A minibinder for a DUF2691 domain-containing protein from Paenibacillus

The binder covers a patch of strands and adjoining loops on a DUF2691 domain-containing protein from Paenibacillus, a surface that mixes aromatic, aliphatic and acidic side chains. The 69-residue binder meets it mainly with its second and third helices. Every structure here is computed, and every effect comes from a model's assessment of the interface rather than from measurement.

Target sequence: MKRGISFLLPDPYGTPLADLLSPVELTAYNWLVDGVESYVLEEDGLGPPLFQNPDEMTDGGRFKERIGTGRHYLIFVDIKAFPAGSTVQEVTNYEQFKACSCELALIIVDSVYAALYCKDQELLARLETNAVERGYENVVSITDDNDFRTRLAVF

Starting binder, the first lead: SEKVERILAEVAELAEEMLDVPIGRAFRRLMSYFSRKAAAAGIVATSAEEREYRRRVLNVIYKARQRHR

Predicted complex (target, then binder):
């Protein structure tokens, strides 16, 4: 069973969250943004935080606007998507992810190492195709047999 | 503040010695260094100031790496 995909992000360019999540209808979800270090990238370096209030739910419309404009530098990303109207629960491991309404989990570490979990197999296939077409390196499936991750969180 | 700028200059020098360390590990070590030096200097920060210090430490690391791309 495929749980997700892992890949390496390239050097910062444009709006990497919007790019990698482009197959997702972002407005169908509320987004829990937790423990992130990500910044607007300005001409002379890192600007303000991309997300001002970590640990808060962000509606899909605001999330879409936030990740879709400007230039961004992602260092740590811990983002979980819950279908609009569903119960929100803490998700820090795969068993919790599997057991609750969370449909998508995105973890980025060190600006480079990305893991993207998705329960919907058709959406996951589109996310994988998107990652390959954008030229991300080392796009591989995360499966029941190869997933040794003990936490589904950055921190 | 002049104290913060002095500490950040020290962080910048240390960042030049950590170019091959994953950025998250460099950040944790240098943020720990910054926090210790800030405490020793009597700096008390609000939550907003702590977020700004994290951004500034990361910016120092980012710039060091950009210089050696």
């Amino acid at each position: 069973m495929k749980r997700g995909i892992s890949f390496l992000l390239p050097d910062p360019y444009g709006t990497p969250l919007a790019d990698l999540l482009s197959p997702v209808e972002l407005t169908a979800y509320n987004w829990l943004v937790d423990g992130v270090e990500s910044y607007v990238l300005e001409e002379d370096g890192l600007g303000p935080p991309l997300f001002q209030n970590p640990d808060e739910m962000t509606d899909g419309g605001r999330f879409k606007e936030r990740i879709g404009t400007g230039r961004h530098y992602l260092i740590f990303v811990d983002i979980k998507a819950f279908p609009a109207g569903s119960t929100v629960q803490e998700v820090t491991n795969y068993e919790q992810f599997k057991a609750c309404s969370c449909e998508l989990a995105l973890i980025i570490v060190d600006s480079v190492y990305a893991a993207l979990y998705c329960k919907d197999q058709e959406l996951l296939a589109r996310l994988e195709t998107n990652a390959v077409e954008r030229g991300y390196e080392n796009v591989v499936s995360i499966t029941d047999d190869n997933d040794f991750r003990t936490r589904l969180a950055v921190f | 503040s002049e104290k913060v700028e002095r500490i950040l200059a020290e962080v910048a020098e240390l960042a030049e010695e950590m170019l091959d360390v994953p950025i998250g590990r460099a950040f944790r070590r240098l943020m720990s260094y910054f926090s210790r030096k800030a405490a020793a200097a009597g700096i008390v920060a609000t939550s907003a100031e702590e977020r700004e210090y994290r951004r500034r430490v990361l910016n120092v690391i980012y710039k060091a790496r950009q210089r050696h791309r």

Round 1. Were the binder to take on K63->Q, the predicted result would be no real change in binding. On helix 3, lysine and glutamine both hydrogen-bond to the backbone of target D44, so the positive charge seems dispensable. The current lead keeps K63.

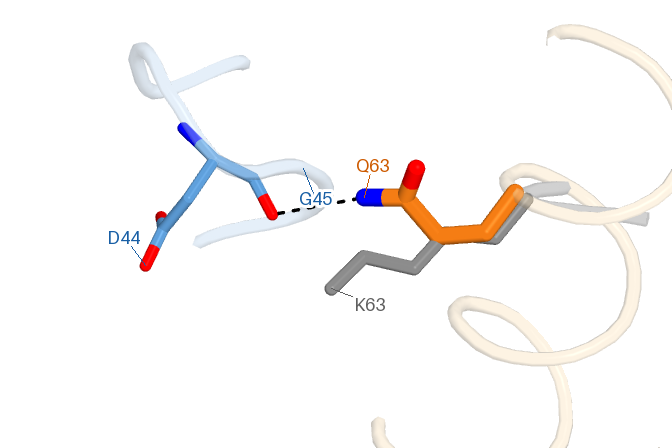
Binder K63->Q near target D44 and G45, with the old side chain gray, the new one orange and target residues blue. Here and below, any dashes link polar atoms that lie close in one sampled model; the discussion ignores those that don't recur across predictions.

Round 2. Think of R55->Q with L58->K as a large downgrade to predicted binding. In the current lead, R55 lies against target Y39 and hydrogen-bonds to the backbone of L46, while its helix 3 neighbor L58 touches target E37, Y39 and I75. The variant cannot be placed reliably on the target, and this round alone cannot divide the blame. Both replacements are dropped.

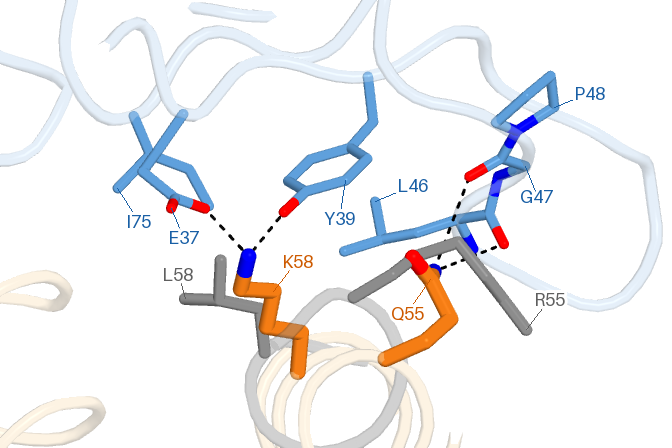
Binder R55->Q and L58->K near target E37, Y39, L46 and I75.

Round 3. Next is L58->K alone. Predicted affinity for the target: much worse. Again no dependable binding arrangement emerges, so lysine is enough to cause such a loss. Although target E37 is close, a long, charged side chain probably fits poorly against Y39 and I75. L58 stays.

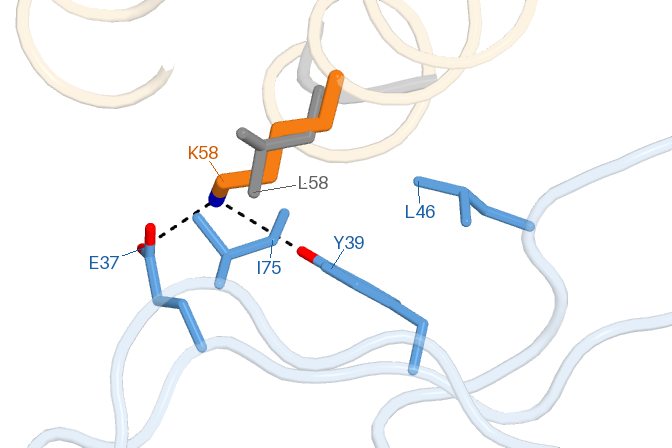
Binder L58->K near target E37, Y39, L46 and I75.

Round 4. With R51->Q, the expected result is an improvement in binding. The arginine on helix 3 has no lasting contact with the target, whereas glutamine hydrogen-bonds to target Y39 and rests against P49. Binder I23 also gains contact with target I75. The shorter, neutral amide appears to suit this spot, and the variant becomes the current lead.

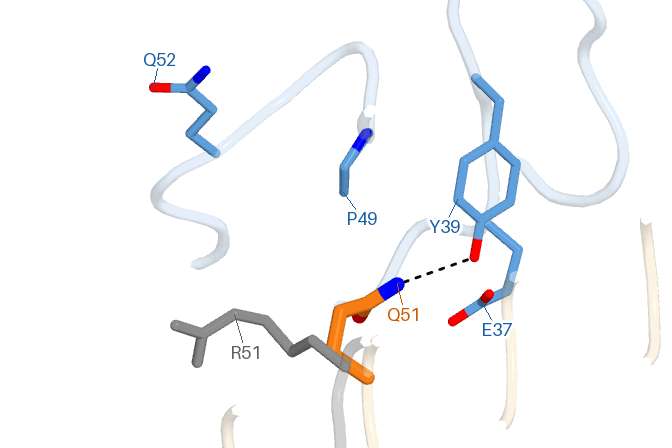
Binder R51->Q near target Y39 and P49.

Round 5. Count I23->Y with R54->K as a large downgrade to modelled binding. On helix 2, tyrosine keeps the isoleucine's contacts with target I75 and D110 but loses Y73. On helix 3, lysine preserves the salt bridge to target E37. Binder K63 gains a salt bridge to target D44 and binder Q66 a hydrogen bond to target Y13, but binder P22 leaves target D110, and Q51 loses its hold on Y39 and P49. The bulky ring may shift the binder, though neither replacement is tested alone. Neither is kept.

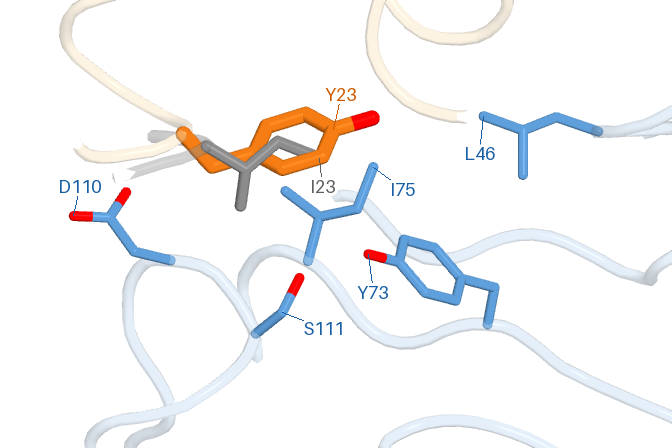
Binder I23->Y near target Y73, I75 and D110.

Round 6. The replacement is R54->P. Predicted affinity: worse. The salt bridge to target E37 disappears, and binder Q51 again loses target Y39 and P49, although binder Q66 bonds to target Y13. Proline lacks the backbone NH that a helix relies on, so distortion may matter as much as the missing charge. R54 stays.

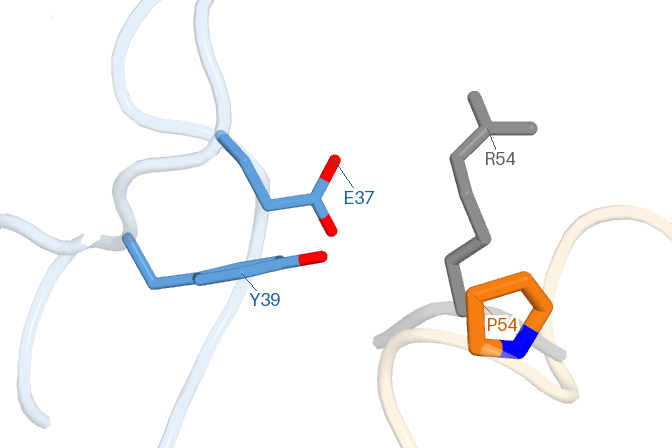
Binder R54->P near target E37 and Y39.

Round 7. Were the binder to take on R55->E, the predicted result would be a severe loss of binding. The model finds no convincing way to dock it. Glutamate is shorter than arginine, cannot donate a side-chain hydrogen bond to the backbone of target L46, and brings negative charge to an already acidic surface. Any of these could contribute, and R55 stays.

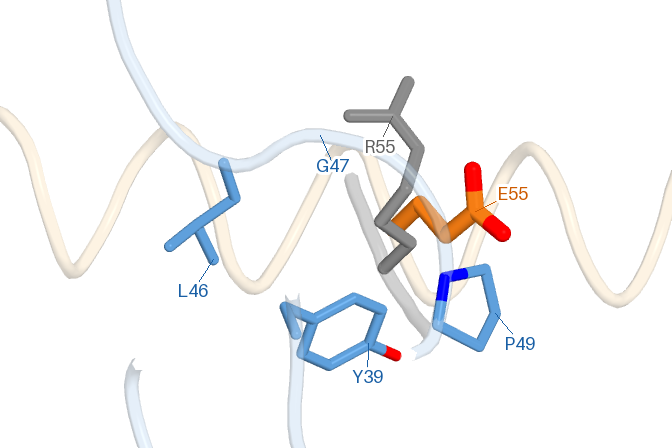
Binder R55->E near target Y39, L46 and G47.

Round 8. Think of L58->A as an upgrade to predicted binding. Alanine gives up the leucine's contacts with target E37 and I75, keeping only Y39. Meanwhile, binder R55 gains a backbone hydrogen bond to target Y39, and binder R28 meets target F76. A small side chain plausibly lets the helix settle closer, which also fits the poor showing of lysine here. This becomes the current lead.

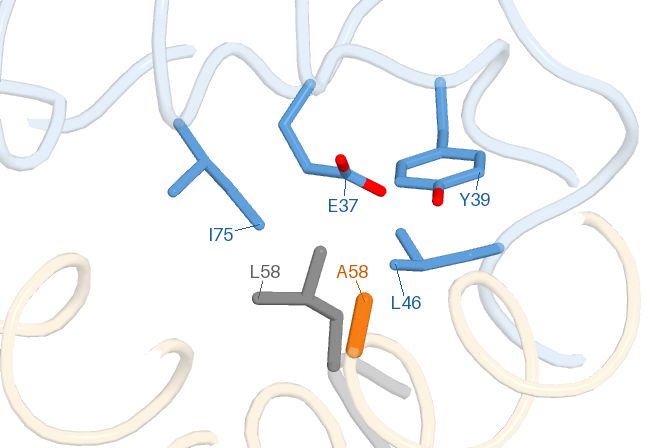
Binder L58->A near target E37, Y39 and I75.

Round 9. R55->S comes together with Y62->Q. Expected affinity: far worse. The pair removes the arginine's hold on target Y39 and L46 along with the helix 3 ring that nestles among target L41, G45, L46 and Y73. The predicted placement is too uncertain to show new contacts, and either replacement could be responsible. Both are dropped.

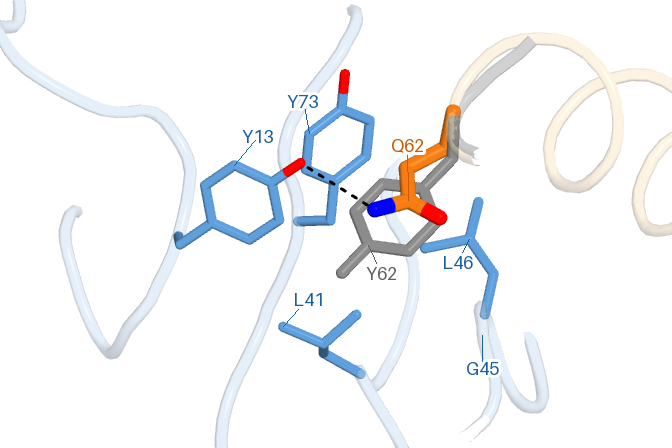
Binder Y62->Q near target L41, G45, L46 and Y73.

Round 10. With I23->T and R69->K, the predicted result is essentially unchanged binding. Threonine keeps target I75 but loses Y73 and D110. At the binder's C-terminus, lysine only grazes target D11, where arginine forms a salt bridge. The lost contacts seem to contribute little, and the current lead stands.

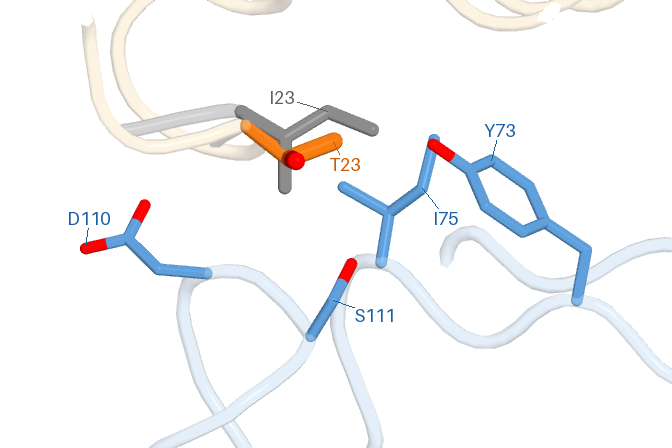
Binder I23->T near target Y73, I75 and D110.

Round 11. Count I23->V with Y62->F as an upgrade to modelled binding. Valine retains only target D110, letting go of Y73 and I75. Phenylalanine keeps the tyrosine's contacts with target L41, G45, L46 and Y73 and adds Y13. Shedding the hydroxyl may suit this largely nonpolar pocket, but the gain belongs to the pair, and both enter the current lead.

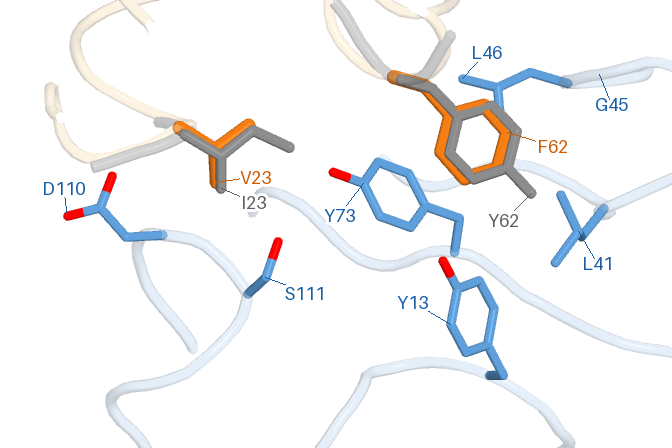
Binder I23->V and Y62->F near target Y13, L41, L46, Y73 and D110.

Round 12. Next is Q66->M. Predicted affinity: maintained. Late in helix 3, glutamine has no steady partner, while methionine leans on target Y13. However, the salt bridge between binder R54 and target E37 is lost, and the two effects may cancel. Q66 stays.

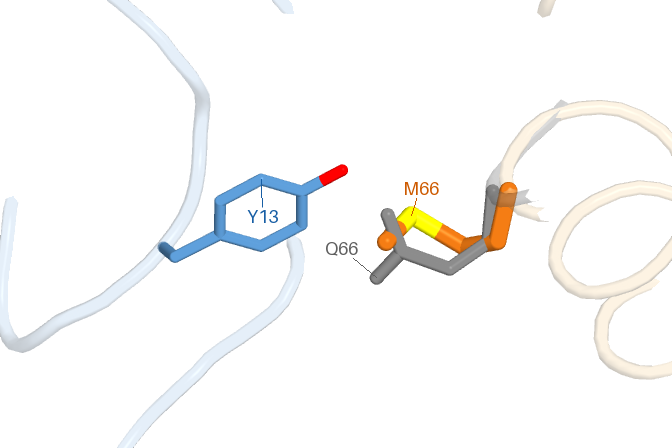
Binder Q66->M near target Y13.

Round 13. Were the binder to take on F62->E, the expected result would be a loss of binding. Glutamate hydrogen-bonds to target Y13 and still touches Y13, L46 and Y73, but loses L41 and G45. A polar bond apparently cannot repay the cost of putting a charge where a ring fills the pocket. F62 stays.

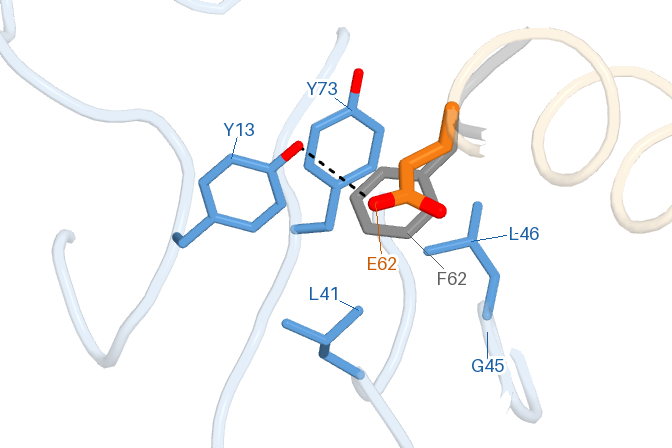
Binder F62->E near target Y13, L41, G45, L46 and Y73.

Round 14. Think of R55->Y as a downgrade to predicted binding. Tyrosine still lies against target Y39, bonds to the backbone of L46 and adds packing there. It loses the arginine's contact with target G47 and backbone hydrogen bond to Y39, and binder Q51 loses its own bond to Y39. The rigid ring seems only a partial substitute for the long, flexible arginine, which stays.

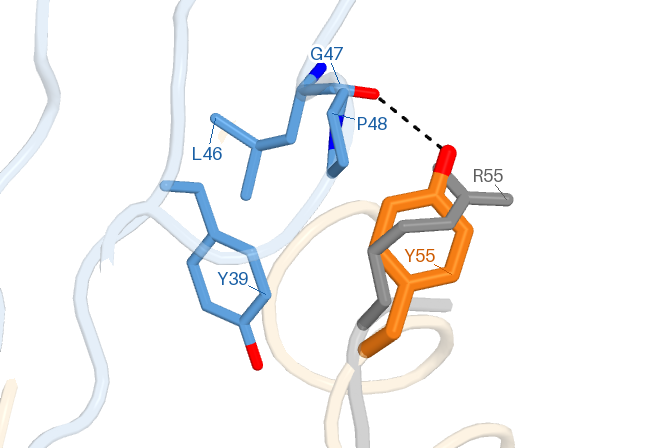
Binder R55->Y near target Y39, L46 and G47.

Round 15. The replacement is S32->A. Modelled affinity: about the same. Neither side chain at this helix 2 position makes steady contact with the target, which probably explains the indifference. The current lead keeps S32.

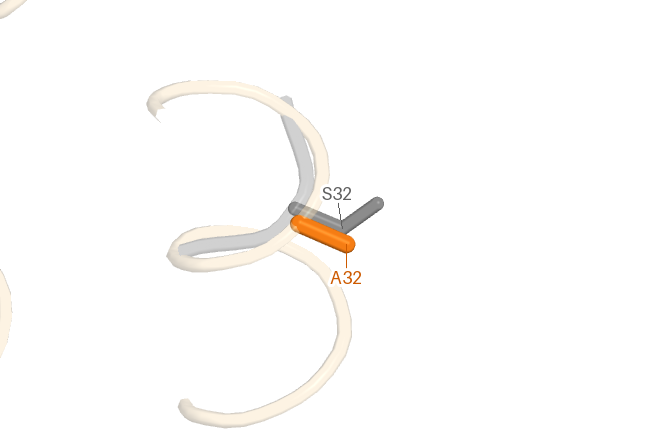
Binder S32->A, with no target residue close enough to be drawn.

Round 16. With R69->Q, the predicted result is little change in binding. The salt bridge to target D11 gives way to a hydrogen bond with target Y13. As in round 10, the binder's last residue appears not to need that bridge. R69 stays.

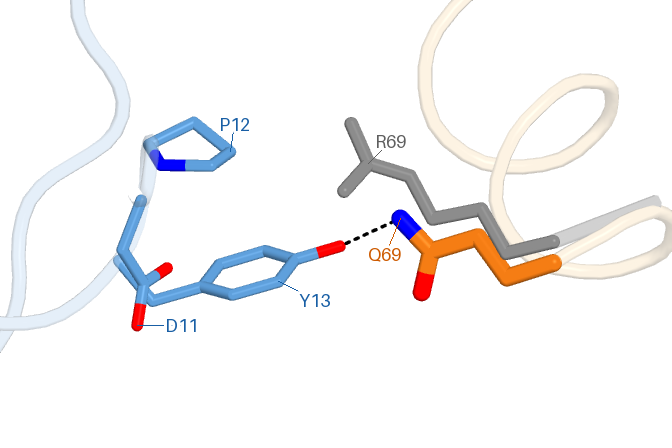
Binder R69->Q near target D11 and Y13.

Round 17. Count R28->L as an upgrade to predicted binding. On helix 2, both side chains rest against target F76 and F155, so the contacts alone do not explain the gain. Leucine likely suits these rings by offering a nonpolar surface with no charge to bury. It joins the current lead.

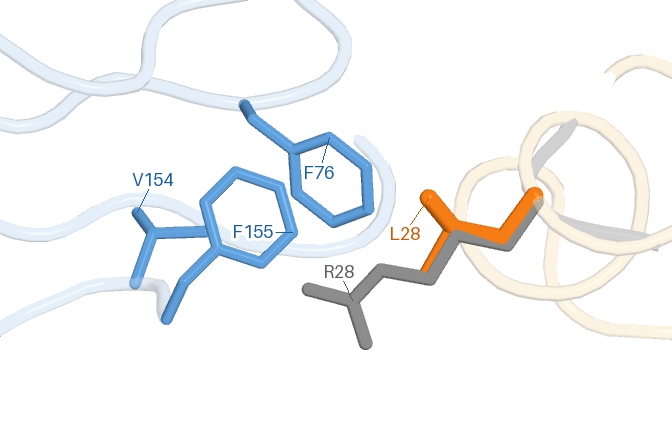
Binder R28->L near target F76 and F155.

The best design overall carries I23->V, R28->L, R51->Q, L58->A and Y62->F. Its interface is modelled with confidence, and it is predicted to bind far better than the starting design.

Final binder: SEKVERILAEVAELAEEMLDVPVGRAFLRLMSYFSRKAAAAGIVATSAEEQEYRRRVANVIFKARQRHR

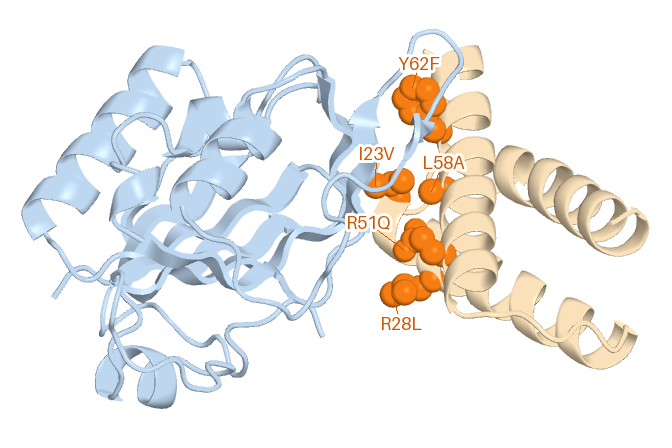
The final complex, with the target pale blue, the binder pale orange and the side chains that differ from the start as orange spheres.

The predictions favor a binder whose helix 3 fits closely around target Y39 and L46. That means glutamine at binder position 51 for Y39 and P49, arginine at 55 for Y39 and the L46 backbone, and a small alanine at 58. They favor an aromatic ring at 62, against target L41, G45, L46 and Y73, and a nonpolar leucine at 28, against target F76 and F155. Binder R54 pairs with target E37, binder N59 bonds to the backbone of target L46, and binder residues 22 to 25 hold target D110, with a compact valine at 23. Binder positions 32, 63, 66 and 69 appear tolerant of the replacements tried. The predictions argue against lysine at 58, glutamate at 55 or 62, tyrosine at 55 and proline at 54, and, less certainly, a bulky ring at 23.